# Mutations in a nanobody designed against a Methanosarcinales glycosyltransferase

## Target and starting design

The target is a glycosyltransferase family 4 protein from Methanosarcinales, and the sequence used may represent only one domain. The binder is a 126-residue nanobody (VHH).

Target sequence: MRILMLNYEYPPLGGGGSNACKYILKEFAKKNLEVDLVTSSSVNTFETEKMGSTISIYKLPVNKKDIHYWTQREIITYSLKAHSFIKNITKFRGSCS

Starting nanobody: DVQLVESGGGLVQAGGSLRVSCAASGRTFSLIVMGWFRQAPGKEREFVAAIILIGGSTYYADSVKGRFTISRDSAKNTVYLQMNSLKPEDTAVYYCAADGQVIIIDDTLHFGGAYWGQGTQVTVSS

Modelled complex:
């Protein structure tokens, strides 16, 4: 079983919704579920984070200006980059069988 | 925030066709998924169809595959559900739902619907 999560905000970006996302990932990690989260970078470069052995967090640059406020342009940038990233996500995980 | 308004419901004979629409307004740029749920009297609300707004990937409940088609008009922030070969068991209130996050498990889409419309009645007579 492989889980793909799409959410444009993850700490330190955003507020309550991003904290809920982190909480959900911690619960998935406790259950040893394989999860890819595609989210946004606060530092305007592509970044990755691992949580436990099974959670991969991919942070896409969106030219973020304020970590607590989202503009229309920033969210649209995320959506376009996430679409492209997902088509190629298996390159980052290795190919399946 | 986001407002969803359904339209196009009505009465149709079995075997007929109907198209329902969902227009989104407000902060629509924050949405990544839109879709349809339905609820018949005395039953729980069930998933019908969804579309990922970037890329256009579509997902359907098994009970409607081959008969229903979800599509979108990005210029109008509107999602359509074309319902063909309608059966009396398709009778329900059809709700539009949307969300800024989605979870995909083994090619099955899950979203909780952060936003909901008021629903549109579809009645299929025999």
């Amino acid at each position: 079983m492989r889980i793909l999560m799409l959410n444009y905000e993850y700490p330190p970006l955003g507020g309550g919704g991003s904290n809920a996302c982190k909480y959900i990932l911690k619960e998935f990690a406790k259950k040893n579920l394989e999860v890819d989260l595609v989210t946004s970078s606060s530092v305007n470069t592509f970044e990755t984070e691992k949580m436990g052995s099974t959670i991969s967090i991919y942070k896409l640059p969106v030219n973020k200006k304020d970590i607590h406020y989202w503009t229309q342009r920033e969210i649209i940038t995320y959506s376009l980059k996430a679409h492209s990233f997902i088509k190629n996500i298996t390159k980052f995980r290795g190919s399946c069988s | 925030d986001v407002q969803l308004v359904e339209s196009g419901g009505g009465l149709v004979q079995a075997g007929g066709s109907l198209r329902v629409s969902c227009a989104a307004s407000g902060r629509t740029f924050s949405l990544i998924v839109m879709g349809w749920f339905r609820q018949a009297p005395g039953k729980e609300r069930e998933f019908v169809a969804a579309i990922i707004l970037i890329g256009g990937s579509t997902y359907y409940a098994d009970s409607v595959k081959g008969r229903f088609t979800i599509s979108r008009d990005s210029a109008k922030n509107t999602v359509y559900l074309q319902m063909n070969s309608l059966k009396p068991e398709d009778t329900a209130v059809y709700y539009c739902a949307a969300d800024g996050q989605v979870i995909i498990i083994d090619d099955t889409l899950h979203f909780g619907g952060a936003y909901w419309g008021q629903g549109t009645q579809v009645t299929v007579s025999s």

The site comprises the target's N-terminal strand, R2 to N7, the flanking loop residues M1 and Y8, and a helical face that includes Q72, I75, S79 and H83. Numbering is sequential along each chain and follows no antibody scheme. Target residues are labelled as such, and all others belong to the nanobody.

Initially, CDR3 runs along the target strand, with V102 and I104 forming backbone hydrogen bonds to target L6 and L4. In CDR1, I32 contacts target L6 and F29 rests on the helix, which I54 of CDR2 also touches.

All structures and binding outcomes here are computational estimates, and none has been measured. Each variant is built on and compared with the template, the highest-ranked design at that point.

## Variant 1: G55→E

G55, in CDR2, only grazes target H83. With glutamate in its place, predicted affinity is essentially unchanged, and the template is retained. E55 lies against the histidine, but the added contact may be too peripheral to matter.

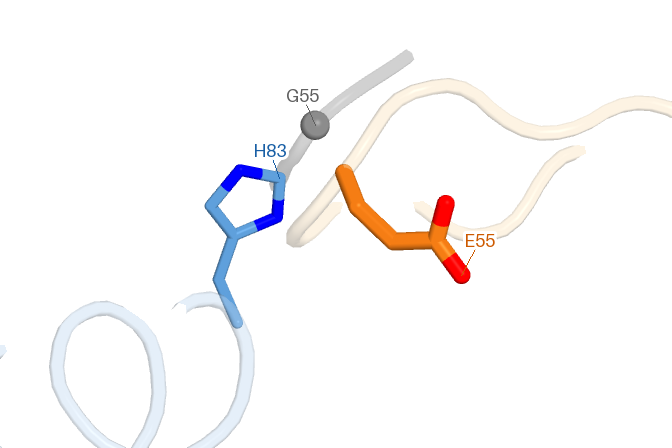
G55→E beside target H83, with the old side chain in gray, the new one in orange and target residues in blue. Each close-up shows one of several predicted models, with close polar atoms joined by dashes; the text goes by what most predictions agree on, which may be fewer bonds.

## Variant 2: I105→A

I105, in CDR3, contacts target M1 and I3. Predicted affinity rises when it is shortened to alanine, and this variant becomes the template. A105 keeps only the contact with target M1, while S30 now reaches target Y8. A smaller side chain may let the loop settle more comfortably along the strand.

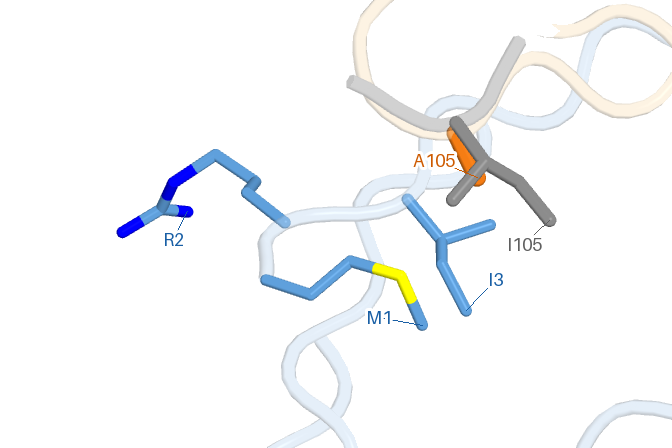
I105→A with target M1, R2 and I3.

## Variant 3: G100→N

G100, in CDR3, makes marginal contact with target L6, N7 and Y8. The asparagine variant is superior by the score, so N100 is carried forward. It touches the same residues just as lightly, although I54 gains a contact with target A82. The local contacts do not explain the gain, which could reflect a less flexible loop once glycine is replaced.

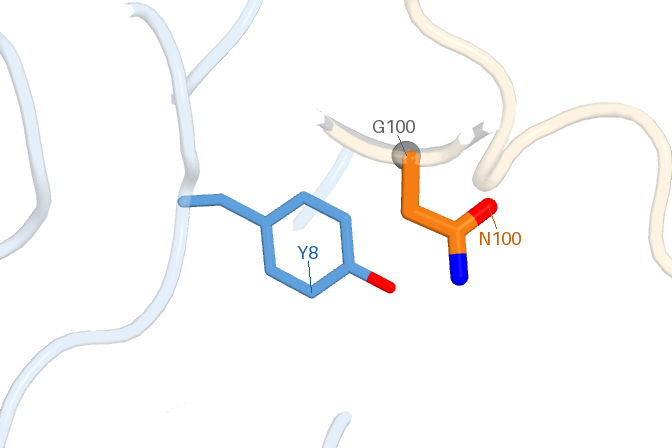
G100→N near target Y8.

## Variant 4: Q101→L

Q101, in CDR3, lies against target N7 and hydrogen-bonds to it. Leucine leaves computed binding about level and is not adopted. L101 preserves the contact without the hydrogen bond. Elsewhere, I32 gains target N7, I54 gains target Y78 and N100 gains target Y8, which may offset the loss.

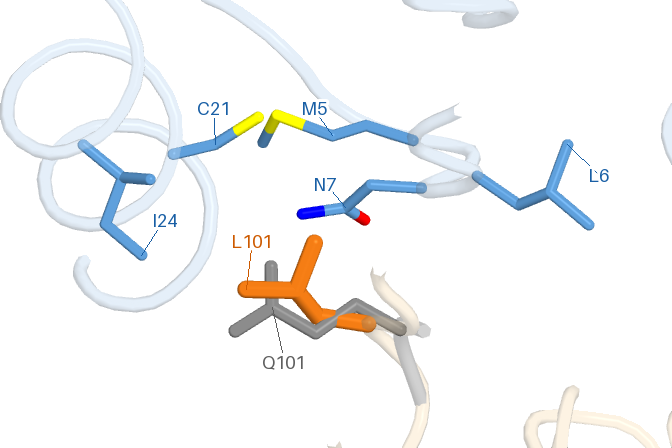
Q101→L among target M5, L6, N7, C21 and I24.

## Variant 5: S30→I

S30, in CDR1, rests on target Y8. The calculation shows no clear preference for isoleucine, and the template stands. I30 contacts target I75 and forms a backbone hydrogen bond with target Y8, against which I32 and N100 also settle. I54 loses target A82, however, so the rearrangement appears to trade one set of contacts for another.

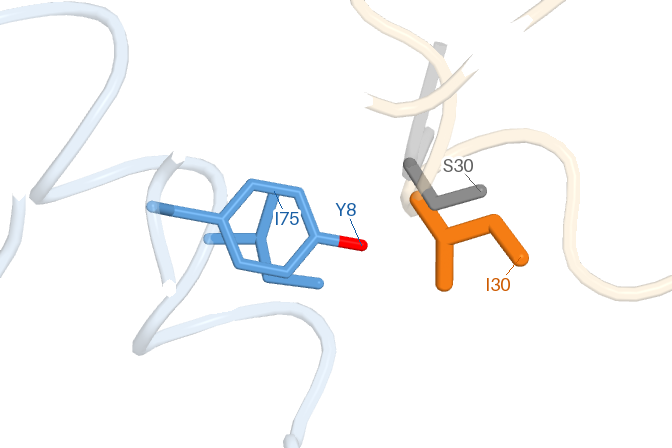
S30→I with target Y8 and I75.

## Variant 6: V102→H

V102, in CDR3, meets target L6 through both close packing and backbone hydrogen bonding. Predicted affinity falls sharply with histidine, and the mutation is rejected. No reliable complex is modelled. Valine is compact, nonpolar and suited to strand geometry, whereas a larger, polar ring probably fits poorly where the backbones pair.

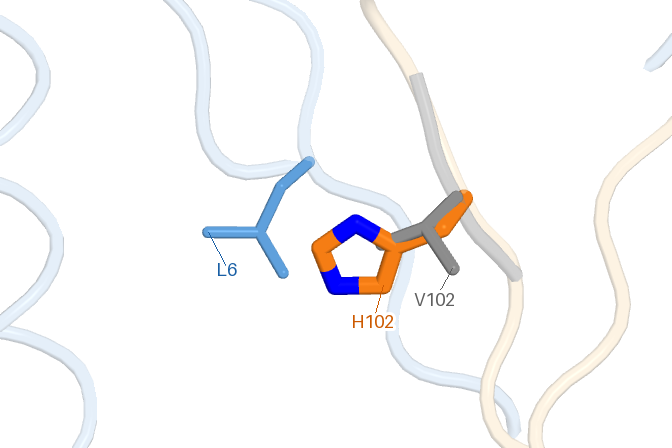
V102→H beside target L6.

## Variant 7: F29→N, I32→L and D106→L

In the template, F29 contacts target Q72 and I75, I32 contacts target L6, and D106 brushes target M1 and R2. The combination is strongly disfavored by the calculation and is discarded. Its placement on the target is uncertain. Replacing an aromatic ring on the helix with a small polar amide is a plausible cause, but the three effects cannot be separated.

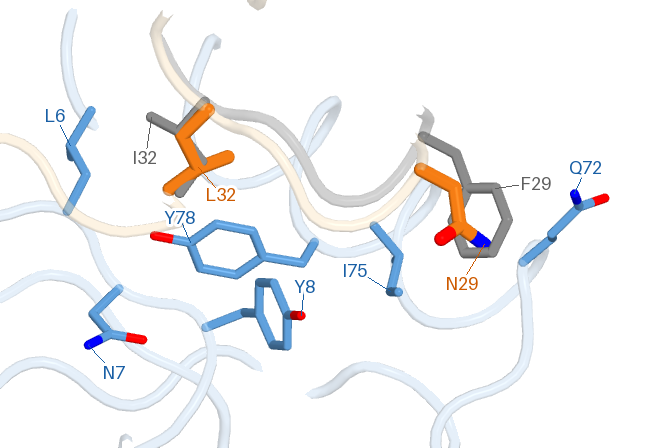
I32→L and F29→N with target L6, N7, Y8, Q72, I75 and Y78.

## Variant 8: F29→I, S30→W and I54→W

F29 sits on target Q72 and I75, S30 on target Y8, and I54 on target S79, A82 and H83. Computed binding goes down steeply, leaving the template in place.

The modelled interface is nevertheless extensive. I29 touches target I75 and I76, while W30 touches target W70 and I75 and forms a backbone hydrogen bond with target Y8. W54 adds target L6 and I86 to the existing helix contacts, and I32 and N100 gain target Y8. Broader contact thus need not mean a better fit. Crowding by the tryptophans or loss of the F29 ring could be responsible.

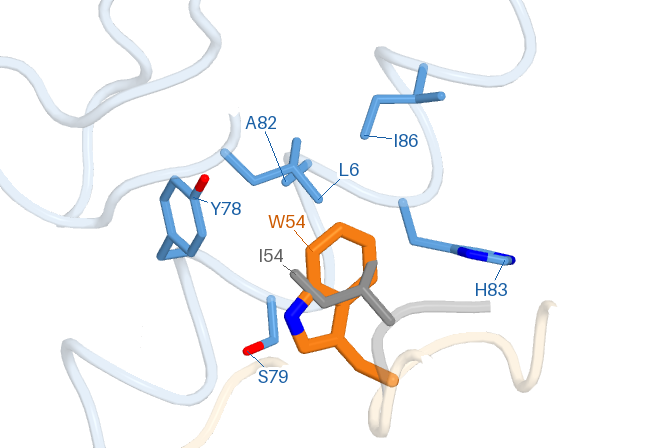
I54→W among target L6, Y78, S79, A82, H83 and I86.

## Variant 9: S30→I, I32→L and A105→Y

S30, I32 and A105 contact target Y8, L6 and M1, respectively. Predicted affinity is about equal to that of the template, which is kept. I30 again forms the backbone hydrogen bond with target Y8 and touches target I75. L32 spans target L6, Y8 and Y78, Y105 reaches target M1 and I3, and N100 gains target Y8. The mutations may each be neutral, or their effects may cancel.

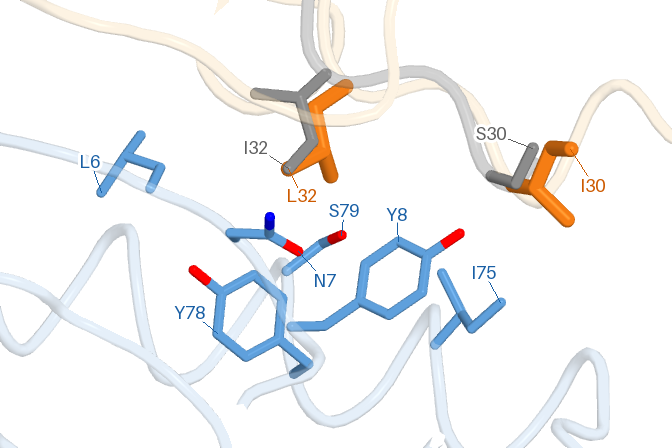
I32→L and S30→I with target L6, N7, Y8, I75, Y78 and S79.

## Variant 10: Q101→S

This mutation shortens Q101, the hydrogen-bonding partner of target N7. Computed binding holds roughly steady, so glutamine stays. S101 still touches target N7 but makes no hydrogen bond. Since leucine gives the same outcome, that bond appears to contribute little.

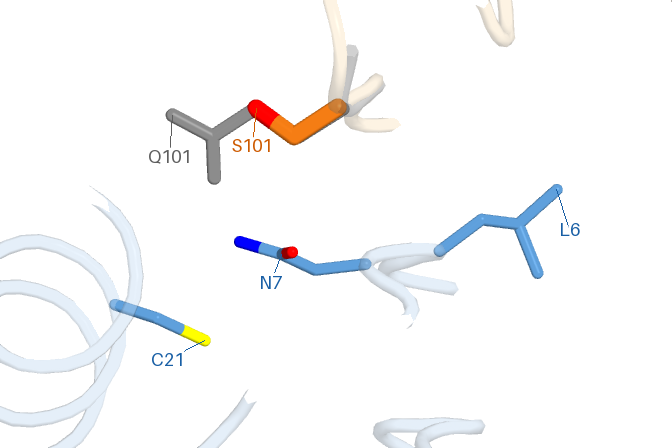
Q101→S with target L6, N7 and C21.

## Variant 11: S30→R, N100→G and V102→G

S30 contacts target Y8, N100 lightly touches target L6 to Y8, and V102 pairs with target L6. The variant is far inferior by the score and is dropped. The model finds no dependable binding arrangement. The glycines remove the valine side chain, reverse an earlier favorable mutation and probably loosen CDR3, although the arginine may also contribute.

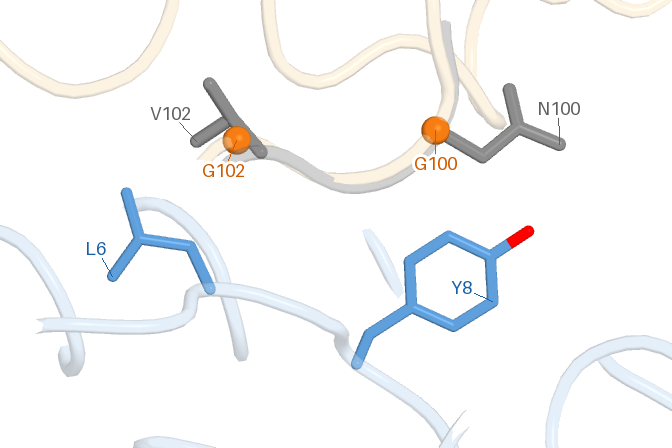
V102→G and N100→G near target L6 and Y8.

## Variant 12: V102→M

Here V102, the partner of target L6, is replaced alone by a longer nonpolar residue. Predicted affinity is much lower, and valine is retained. As with histidine, the complex cannot be modelled with confidence. Hydrophobicity alone therefore seems insufficient, and the short, β-branched shape of valine is probably what suits this position.

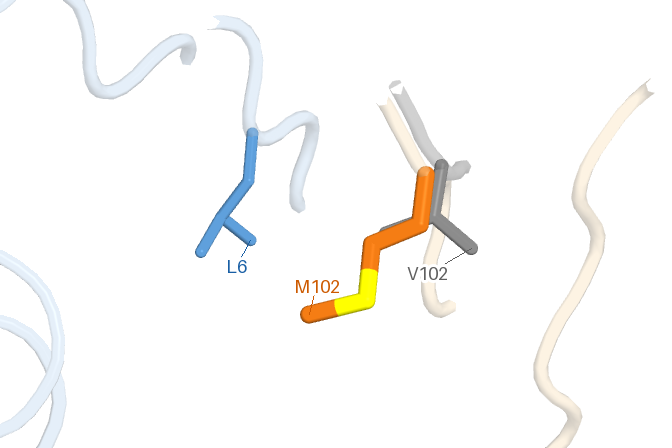
V102→M beside target L6.

## Variant 13: I32→D

I32 lies against the hydrophobic side chain of target L6. The calculation heavily disfavors aspartate, and the template is unchanged. No well-defined complex emerges. A carboxylate here would probably give up its surrounding water without finding a compensating partner, while also forfeiting the nonpolar contact.

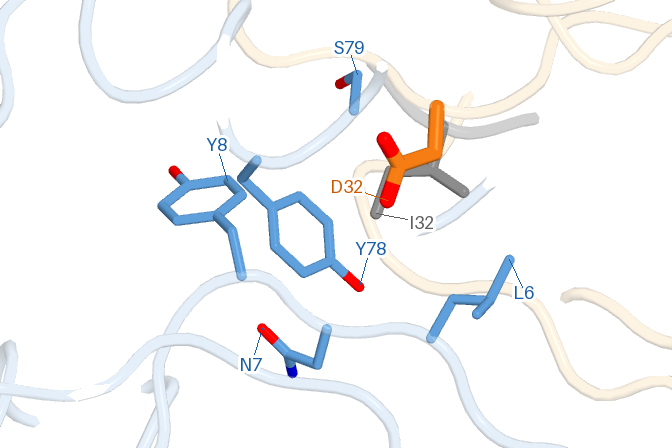
I32→D with target L6, N7, Y8, Y78 and S79.

## Variant 14: S30→I, I32→L and G113→A

S30 contacts target Y8 and I32 contacts target L6, whereas G113, in CDR3, has no consistent contact with the target. Computed binding goes up, and all three mutations enter the template.

I30 forms a backbone hydrogen bond with target Y8, and L32 bridges target L6 and Y8. N100 gains target Y8 and D106 gains target M1, while I104 loses its packing against target L4. A113 still makes no steady contact, so any effect it has is probably indirect. Better enclosure of target Y8 may help, but similar contacts in variants 5 and 9 bring no net gain, and no single mutation can be credited.

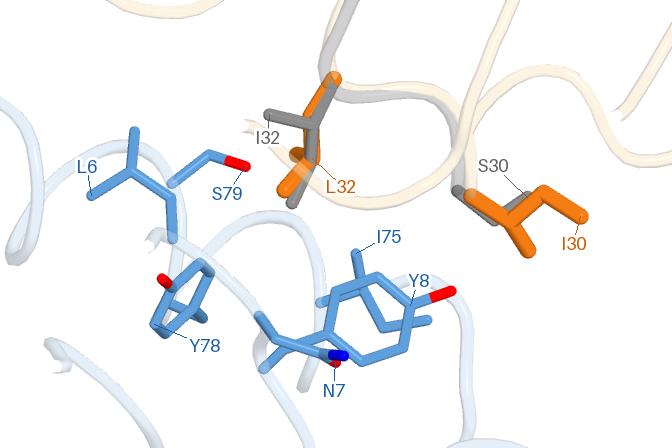
I32→L and S30→I among target L6, N7, Y8, I75, Y78 and S79.

## Variant 15: F29→L, L32→M and I54→N

F29 contacts target Q72 and I75, L32 contacts target L6 and Y8, and I54 contacts target S79, A82 and H83. Predicted affinity falls substantially, and none of the mutations is kept. The binding mode is left unresolved. Altering both helix contacts together with the residue over target L6 may remove too much nonpolar support, though the individual costs are unknown.

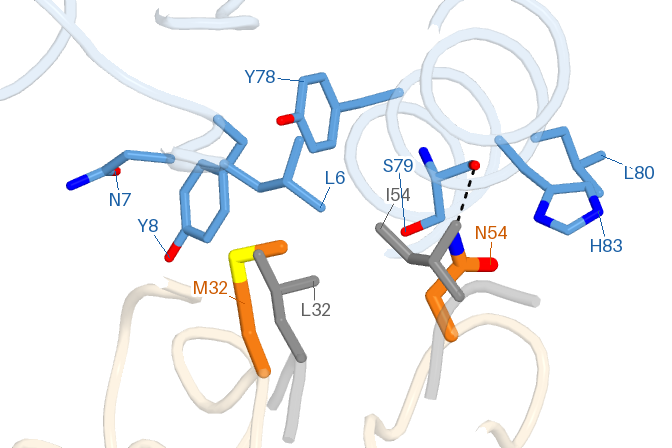
L32→M and I54→N with target L6, N7, Y8, Y78, S79, L80 and H83.

## Variant 16: V33→A

V33, in CDR1, makes no sustained contact with the target. Alanine scores about the same and is not carried forward. A33 likewise has no steady partner, consistent with a position that contributes little to the interface.

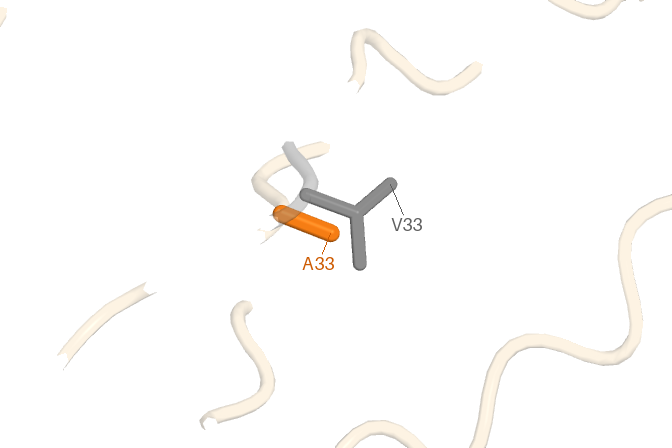
V33→A, with no target residue close enough to be drawn.

## Variant 17: A105→Y

In the current template, A105 only skims target M1, R2 and I3. Predicted affinity is lower with tyrosine, so alanine remains. Y105 lies against target M1 and I3, and I104 regains target L4, but D106 loses target M1. As with the original isoleucine, bulk here may disturb the seating of the loop. Such a penalty could also have masked a benefit from the CDR1 mutations in variant 9.

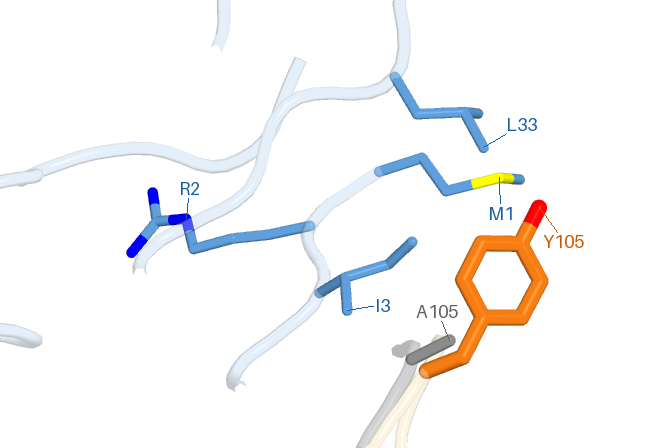
A105→Y with target M1, R2, I3 and L33.

## Final design

Variant 14 is the best design overall and carries S30→I, I32→L, G100→N, I105→A and G113→A. It is far superior to the starting nanobody by the score, although its predicted interface is only moderately confident.

Final sequence: DVQLVESGGGLVQAGGSLRVSCAASGRTFILLVMGWFRQAPGKEREFVAAIILIGGSTYYADSVKGRFTISRDSAKNTVYLQMNSLKPEDTAVYYCAADNQVIIADDTLHFGAAYWGQGTQVTVSS

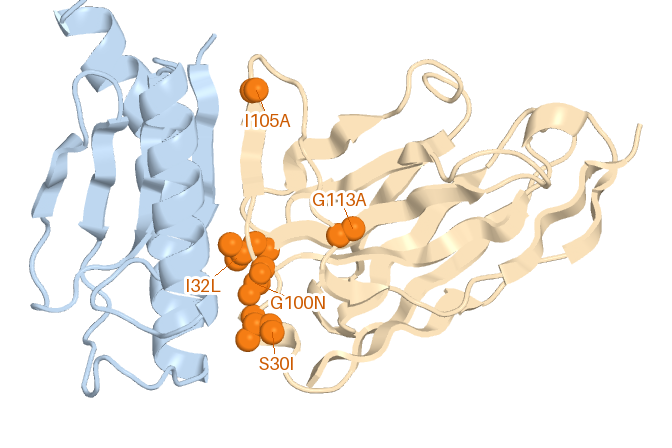
The final complex, with the target in pale blue, the nanobody in pale orange and side chains that differ from the start as orange spheres.

## What the target wants from a binder

The predictions favor a CDR3 that pairs with the target's N-terminal strand. V102, I104 and D106 form backbone hydrogen bonds with target L6, L4 and R2, and I103 contacts target M5. Position 102 favors compact valine over histidine or methionine. Alanine is preferred to bulkier residues at 105, and asparagine to glycine at 100, while 101 tolerates glutamine, leucine or serine.

Around target L6 and Y8, the calculations favor leucine or isoleucine at 32. I30, L32 and A113 are supported as a set. F29 and I54 cover the helix and are reasonable to retain, since every variant altering them scores far lower, though neither is tested alone. The mutations at 33 and 55 make little difference.

The predictions argue against a negative charge at 32, replacement of V102, and bulk added merely to enlarge the interface.